# Nanobody variants against a cobalamin biosynthesis protein

The target was a cobalamin biosynthesis protein from Bacillales, or possibly one domain of it.

Target sequence: MATWDLRGMKHHVLICNGGTCLRHGGDDVTTAVREEIARLGLDDAVHTTRTRCNGRCQDACVMIVYPQGIWYRQMTPERAKEVVRAHLGEGVPMREWATYEYEGELVLTPAGEREAPSGKRKTEHAAKGVKG

Starting binder, a 124-residue nanobody: DVQLVESGGGLVQPGGSLRLSCAASGRTSDIGAEGWFRQAPGKEREFIGAIGVLTGATYYAVSEKGRFTISRDNSKNTLYLQMNSLRPEDTAVYYCAAGTFGYDADREEFYKYWGQGTLVTVSS

Predicted starting complex, target first:
């Protein structure tokens, strides 16, 4: 049904609806984000995408905002609406709820260092799965 | 139309503290985020940090190591920059700025309104 013209978009928001995030209310987060974008008149500046799993399931629900590359964790409908207001509306990221930010590469935020699970290194995971 | 006026600059010794103020007047209901920038002699203007007027969210340049704090008194339409542990390399003209809608509050292109600047000199 929808082929959108994306010229002029200022932000791309990826909202995880993979298995774990969906069980933690990912659908409600998606609805809240889209409603708040509409309420603030930001539809011409913000594009949202439901994704499958993003590999940070212990951070559920995950929401990622580009171009800054901010990975938000433990989003609820209310937290997500606040991110819409501050980050998308005022240009000021809510770093206290973020796990990662982009500094030439993804790095942990201070909140991510304190609160978020480290996760497995991909080389460790691949090595264990290469048995024959 | 929004007018921004900085104050509080001056001469301060290394290790000292200074609080800059930025009073906003005019059609301030259109302001979404406010920021602080500085320009040292012979250098490009650099971002210090910003605050969302409605949400109170703050964001600081990565290079700032917690010596500077941004706050706002919404009842007075006044933005503040508290600077502690000042060093000679903090000598610069400090500017406040305001933007109507945010995309990247750390970029100069976001800000529509600018103050004229206030000079801070850190010297013994």
């Amino acid at each position: 049904m929808a082929t959108w013209d994306l010229r002029g978009m200022k932000h791309h928001v990826l909202i995880c609806n993979g298995g774990t995030c969906l069980r933690h209310g990912g659908d409600d987060v998606t609805t809240a984000v889209r409603e708040e974008i509409a309420r603030l008149g930001l539809d011409d500046a913000v594009h949202t995408t439901r994704t499958r799993c993003n590999g940070r399931c212990q951070d559920a629900c995950v929401m990622i905002v580009y171009p800054q590359g901010i990975w938000y964790r433990q989003m609820t409908p209310e937290r997500a609406k606040e991110v819409v207001r501050a980050h998308l509306g005022e240009g000021v990221p809510m770093r206290e709820w973020a796990t990662y930010e982009y500094e030439g590469e993804l790095v942990l935020t201070p909140a991510g260092e304190r609160e978020a699970p480290s996760g497995k290194r991909k080389t460790e995971h691949a090595a264990k799965g290469v048995k024959g | 139309d929004v007018q921004l006026v900085e104050s509080g600059g001056g001469l301060v010794q290394p290790g000292g503290s200074l609080r800059l103020s930025c009073a906003a007047s005019g059609r301030t209901s259109d302001i979404g985020a406010e920021g602080w920038f500085r320009q040292a002699p012979g250098k490009e203007r650099e971002f210090i940090g910003a605050i969302g007027v409605l949400t109170g969210a703050t964001y600081y340049a990565v290079s700032e190591k917690g010596r500077f704090t941004i706050s706002r008194d919404n009842s007075k339409n006044t933005l503040y920059l508290q600077m502690n542990s000042l060093r000679p390399e903090d000598t610069a003209v400090y500017y406040c700025a305001a933007g109507t809608f945010g995309y990247d509050a750390d970029r100069e292109e976001f800000y529509k309104y600018w103050g004229q600047g206030t000079l801070v000199t850190v010297s013994s």

The site on the target spanned the helical and loop residues from R85 to R95, together with K10, H11, P67, Q68, E101 and E103. Numbering is sequential along each chain and follows no antibody scheme. All structures and binding changes here were predicted by computation, not observed in experiments. Each step made replacements in the parent, the best design up to that point.

## 1. A57->V/A105->N

The binder bearing A57->V/A105->N was predicted to underperform the parent. In CDR2, A57 had rested against target V92, while A105 in CDR3 had lain against target G91 and shared a main-chain hydrogen bond with it. The variant could not be placed reliably on the target. Either larger side chain may have crowded a close fit.

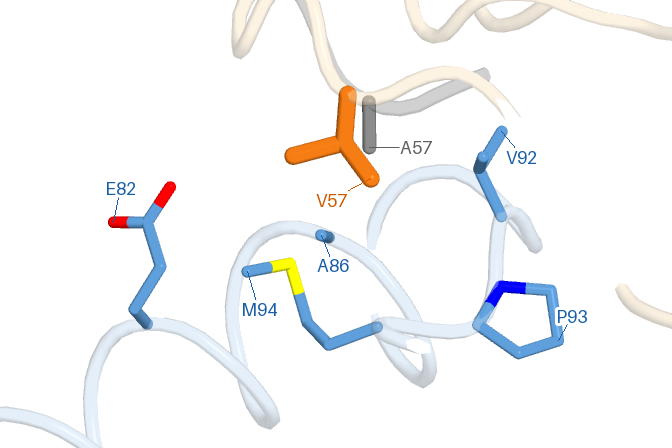
A57->V near target A86, V92 and P93, with the old side chain gray, the new one orange and target residues blue. Dashes in these pictures mark polar contacts in a single prediction; some don't hold up in repeat predictions, and the text doesn't count them.

## 2. T55->S

Consider T55->S. Relative to the parent, predicted affinity was lowered. T55 in CDR2 had packed against target R85, A86 and E90, making both backbone and side-chain hydrogen bonds to E90. With serine, no dependable binding arrangement emerged. Serine keeps the hydroxyl but lacks threonine's methyl group, which probably supplied packing and helped orient that hydroxyl.

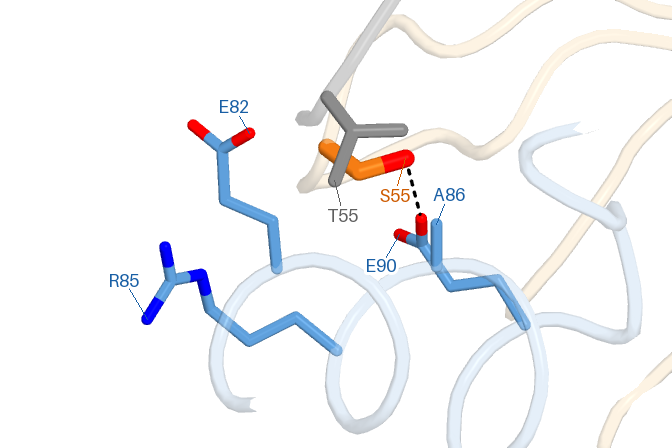
T55->S beside target R85, A86 and E90.

## 3. L54->K

Versus the parent, the L54->K variant was predicted to be about as good a binder. Both residues made a backbone hydrogen bond from CDR2 to target E90. Such a bond can survive a change of side chain, and the added positive charge apparently offered little. The parent was retained.

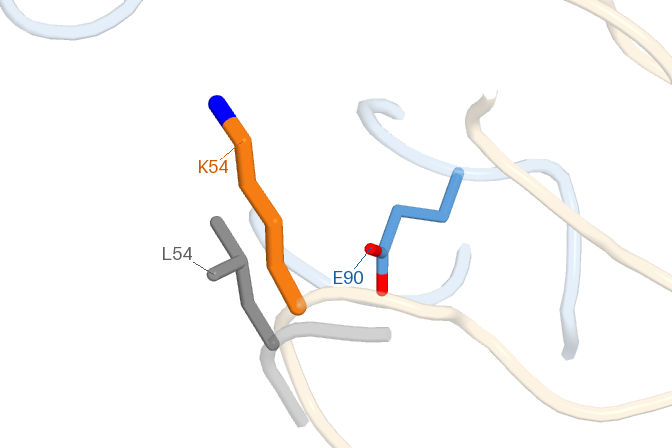
L54->K near target E90.

## 4. G32->L/G52->N

The binder carrying G32->L/G52->N fell short of the parent in predicted binding. G32 in CDR1 had grazed target E90, and G52 in CDR2 had grazed E90 and V92. The variant's placement was uncertain. Glycine fits spaces and backbone shapes that other residues cannot, but this pair did not reveal which position mattered.

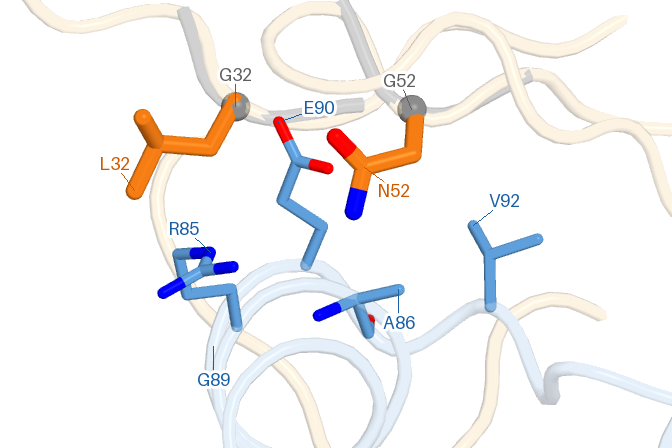
G32->L/G52->N laid onto the parent's pose, near target G89, E90 and V92.

## 5. I51->E

With I51->E, computed affinity dropped relative to the parent. I51 in CDR2 had made only marginal contact with target V92, yet the variant had no convincing pose. So slight a contact does not explain the loss. Possibly the charge disturbed hydrophobic packing that supported the loop.

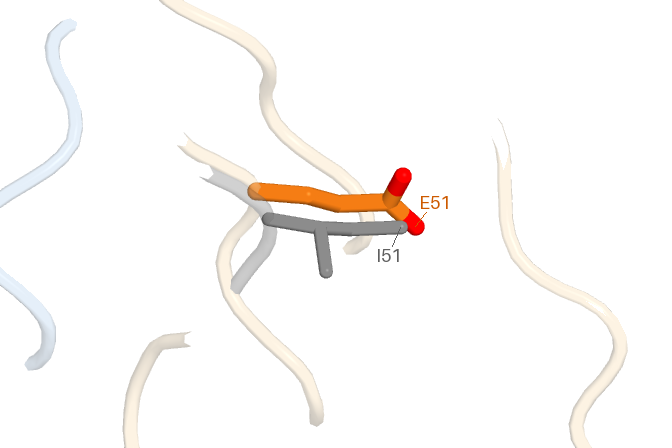
I51->E, with no target residue near enough to be drawn.

## 6. F110->M

Compared with the parent, the F110->M variant was expected to bind about equally well. F110 in CDR3 had brushed target E90, whereas methionine made no persistent target contact. The ring therefore seemed to contribute little. The starting design remained the parent.

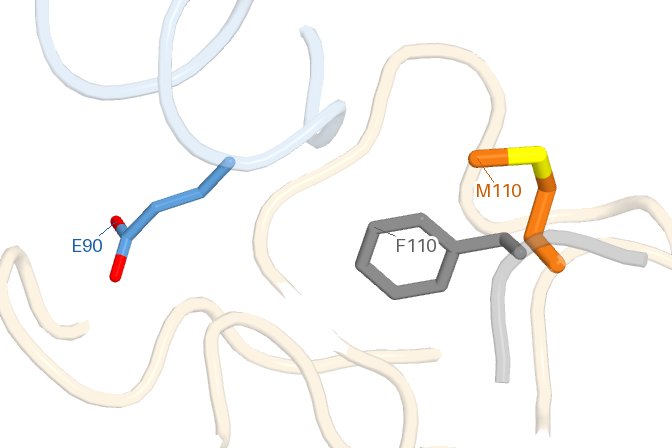
F110->M near target E90.

## 7. D104->F/A105->S

The binder bearing D104->F/A105->S underperformed the parent in the prediction. In CDR3, D104 had hydrogen-bonded to target Q68, and A105 had paired its backbone with that of target G91. No reliable complex emerged. Phenylalanine's side chain cannot replace aspartate's hydrogen bond, and serine may have disturbed the approach to G91, so either could have been responsible.

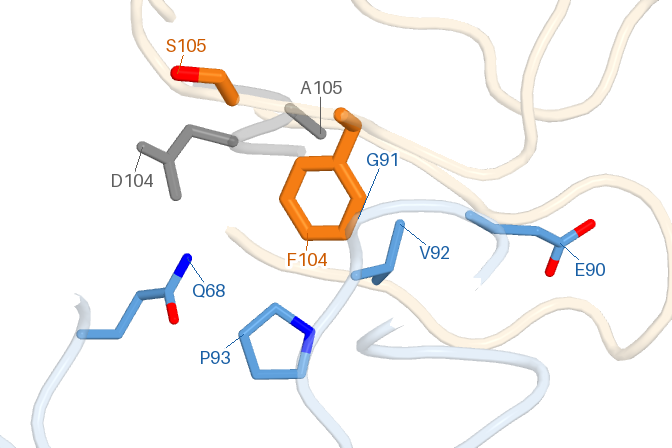
D104->F/A105->S laid onto the parent's pose, near target Q68, G91 and P93.

## 8. G32->K/F101->T

Consider G32->K/F101->T. Predicted affinity rose above the parent's. K32 lightly touched target G89 and E90, where glycine had reached only E90. In CDR3, T101 gave up the faint contact of F101 with target G89, and binder Y103 lost its backbone hydrogen bond to target Q68.

These contacts do not readily explain the gain. Attraction between lysine and the acidic E90 is plausible, although neither replacement was tested alone. Both were carried forward in the new parent.

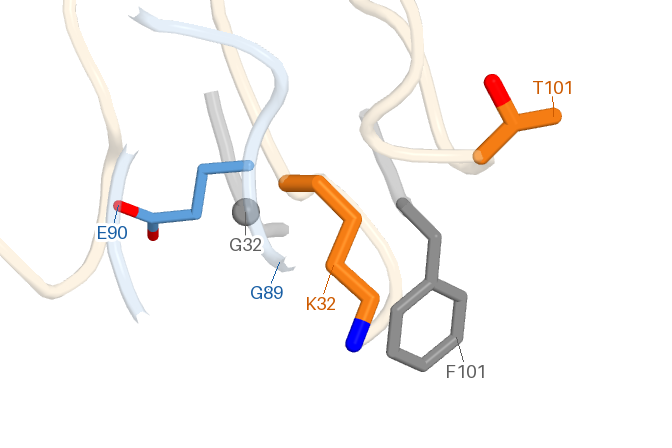
G32->K/F101->T near target G89 and E90.

## 9. A50->L/V53->R

Versus the parent, the A50->L/V53->R variant was predicted to be a far weaker binder. In CDR2, A50 had just reached target V92, and V53 had made a backbone hydrogen bond to target E90. The variant could not be positioned with confidence. Added bulk at either position may have pushed the loop away from the target.

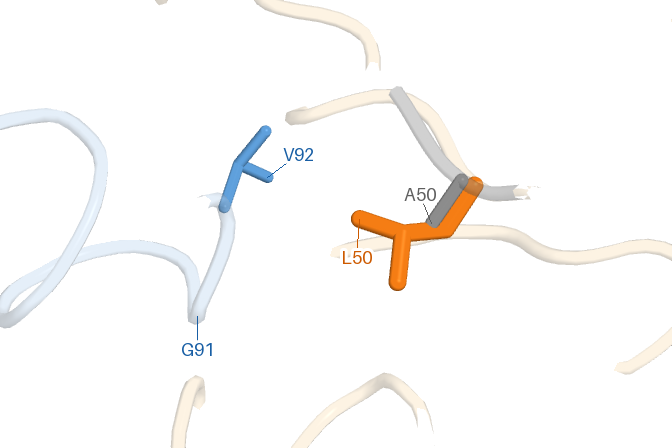
A50->L near target G91 and V92.

## 10. G99->D

The binder bearing G99->D was computed to outperform the parent. G99 in CDR3 had lacked any lasting target contact, while aspartate grazed target E90. Two acidic side chains would ordinarily repel, so the benefit was probably indirect. Binder Y103 gained a backbone hydrogen bond to target H11 and stopped packing against target A45, suggesting that the loop had shifted. This variant became the parent.

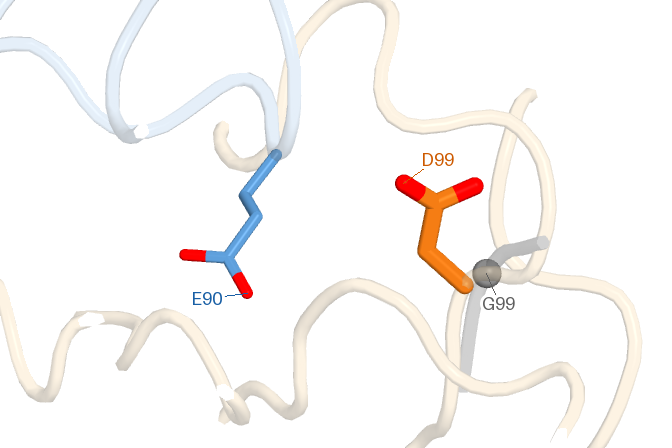
G99->D near target E90.

## 11. Y103->I/D106->G

Take Y103->I/D106->G, both in CDR3. Relative to the parent, modelled affinity was raised. Y103 had packed against target K10 and made a backbone hydrogen bond to target H11. Isoleucine kept both interactions, adding packing against target P67 and a backbone hydrogen bond to target Q68. Binder T101 also gained a backbone hydrogen bond to K10.

Position 106 made no consistent target contact before or after. The more compact isoleucine, the flexible glycine or both may have seated the loop better. Both were carried forward.

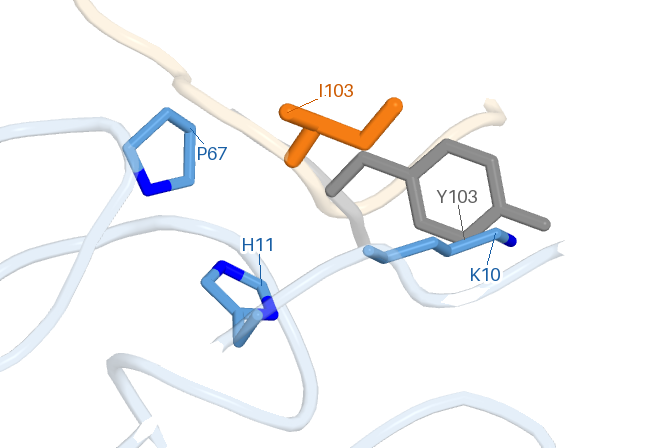
Y103->I beside target K10, H11 and P67.

## 12. A33->Y/Y59->F

Against the parent, the A33->Y/Y59->F variant was expected to bind much more weakly. A33 in CDR1 had skimmed target E90 and V92, and Y59 in CDR2 had lain against target P93 and R95. No trustworthy pose was obtained. A large ring at 33 may have crowded the interface, but the missing hydroxyl at 59 could also have mattered.

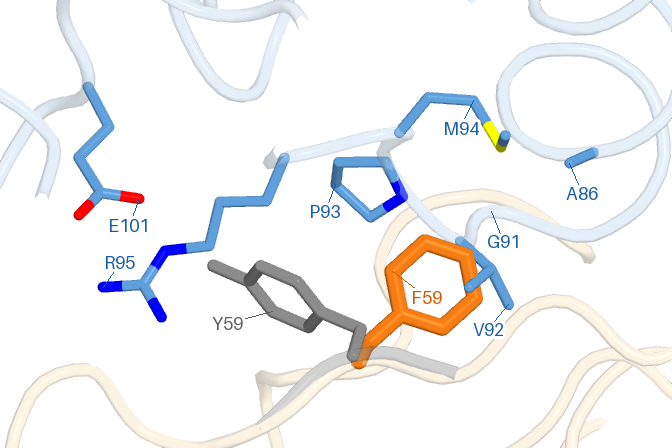
Y59->F laid onto the parent's pose, near target P93, M94 and R95.

## 13. G52->Y

The binder carrying G52->Y fell far below the parent in predicted binding. G52 had made glancing contact with target E90 and V92, and with tyrosine the binder had no well-defined placement. This single replacement suggested that there was little room for a side chain, consistent with step 4.

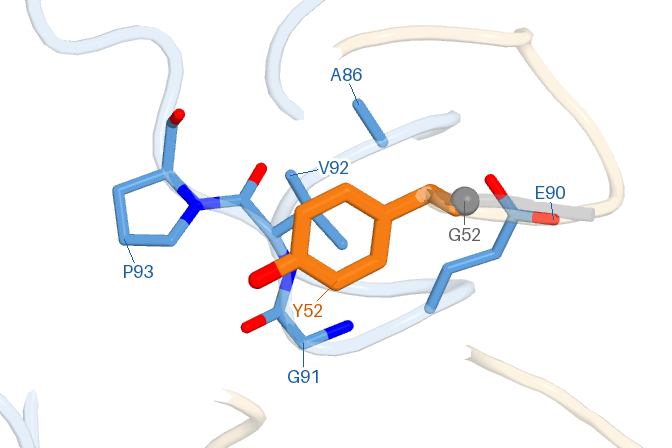
G52->Y laid onto the parent's pose, near target E90, G91 and V92.

## 14. G52->N/I103->N

Consider G52->N/I103->N. Computed affinity was greatly lowered relative to the parent. G52 had sat beside target E90 and V92, while I103 had packed against target K10 and P67, with backbone hydrogen bonds to H11 and Q68. The variant's binding geometry was unresolved. Crowding at 52 would fit the earlier results, and a polar residue at 103 may also have sacrificed hydrophobic packing.

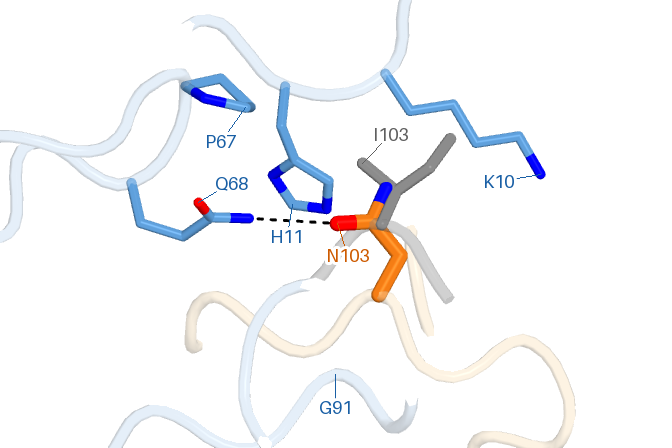
I103->N near target K10, H11, P67 and Q68.

## 15. I103->F

Versus the parent, the I103->F variant was predicted to be a comparable binder. Phenylalanine kept the packing against target K10 and P67 and the backbone hydrogen bond to target Q68. It packed against target H11 instead of hydrogen-bonding to it, and binder T101 lost its bond to K10. Added packing may have offset the lost bonds. The parent kept isoleucine.

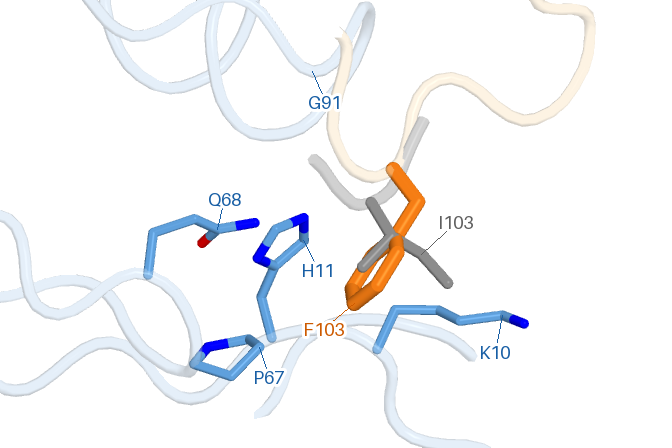
I103->F near target K10, H11, P67 and Q68.

## The best design

The best design came from step 11 and carried G32->K/G99->D/F101->T/Y103->I/D106->G. Its predicted binding was far better than that of the starting nanobody, and its interface was modelled with confidence.

Final sequence: DVQLVESGGGLVQPGGSLRLSCAASGRTSDIKAEGWFRQAPGKEREFIGAIGVLTGATYYAVSEKGRFTISRDNSKNTLYLQMNSLRPEDTAVYYCAADTTGIDAGREEFYKYWGQGTLVTVSS

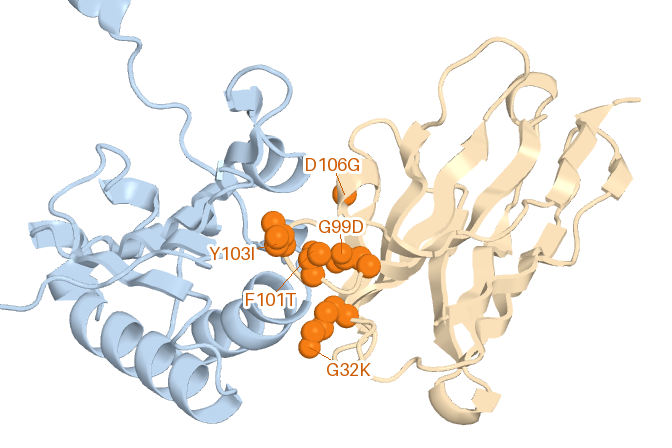
The final complex, with the target pale blue, the binder pale orange and side chains that differ from the start as orange spheres.

## What this target wants from a binder

The predictions favored a close CDR2 fit around target E90, with backbone hydrogen bonds at binder positions 53 to 55. Threonine was preferred to serine at 55, whereas 54 accepted leucine or lysine. In the final complex, binder K32 also packed against E90. Further along, the binder's aromatic Y59 met target P93 and R95, Y60 made a backbone hydrogen bond to R95, and V62 met target E103.

In CDR3, the predictions favored aspartate at 99 and a hydrophobic isoleucine or phenylalanine at 103, against target K10 and P67. The binder's small G102 and A105 shared main-chain hydrogen bonds with target G91, while T101 engaged K10 and D104 rested against target Q68.

The predictions argued most clearly against bulk at binder G52, and also against glutamate at 51. Enlarging A33, A50, V53, A57 or A105 deserves caution, although each was changed only alongside another position.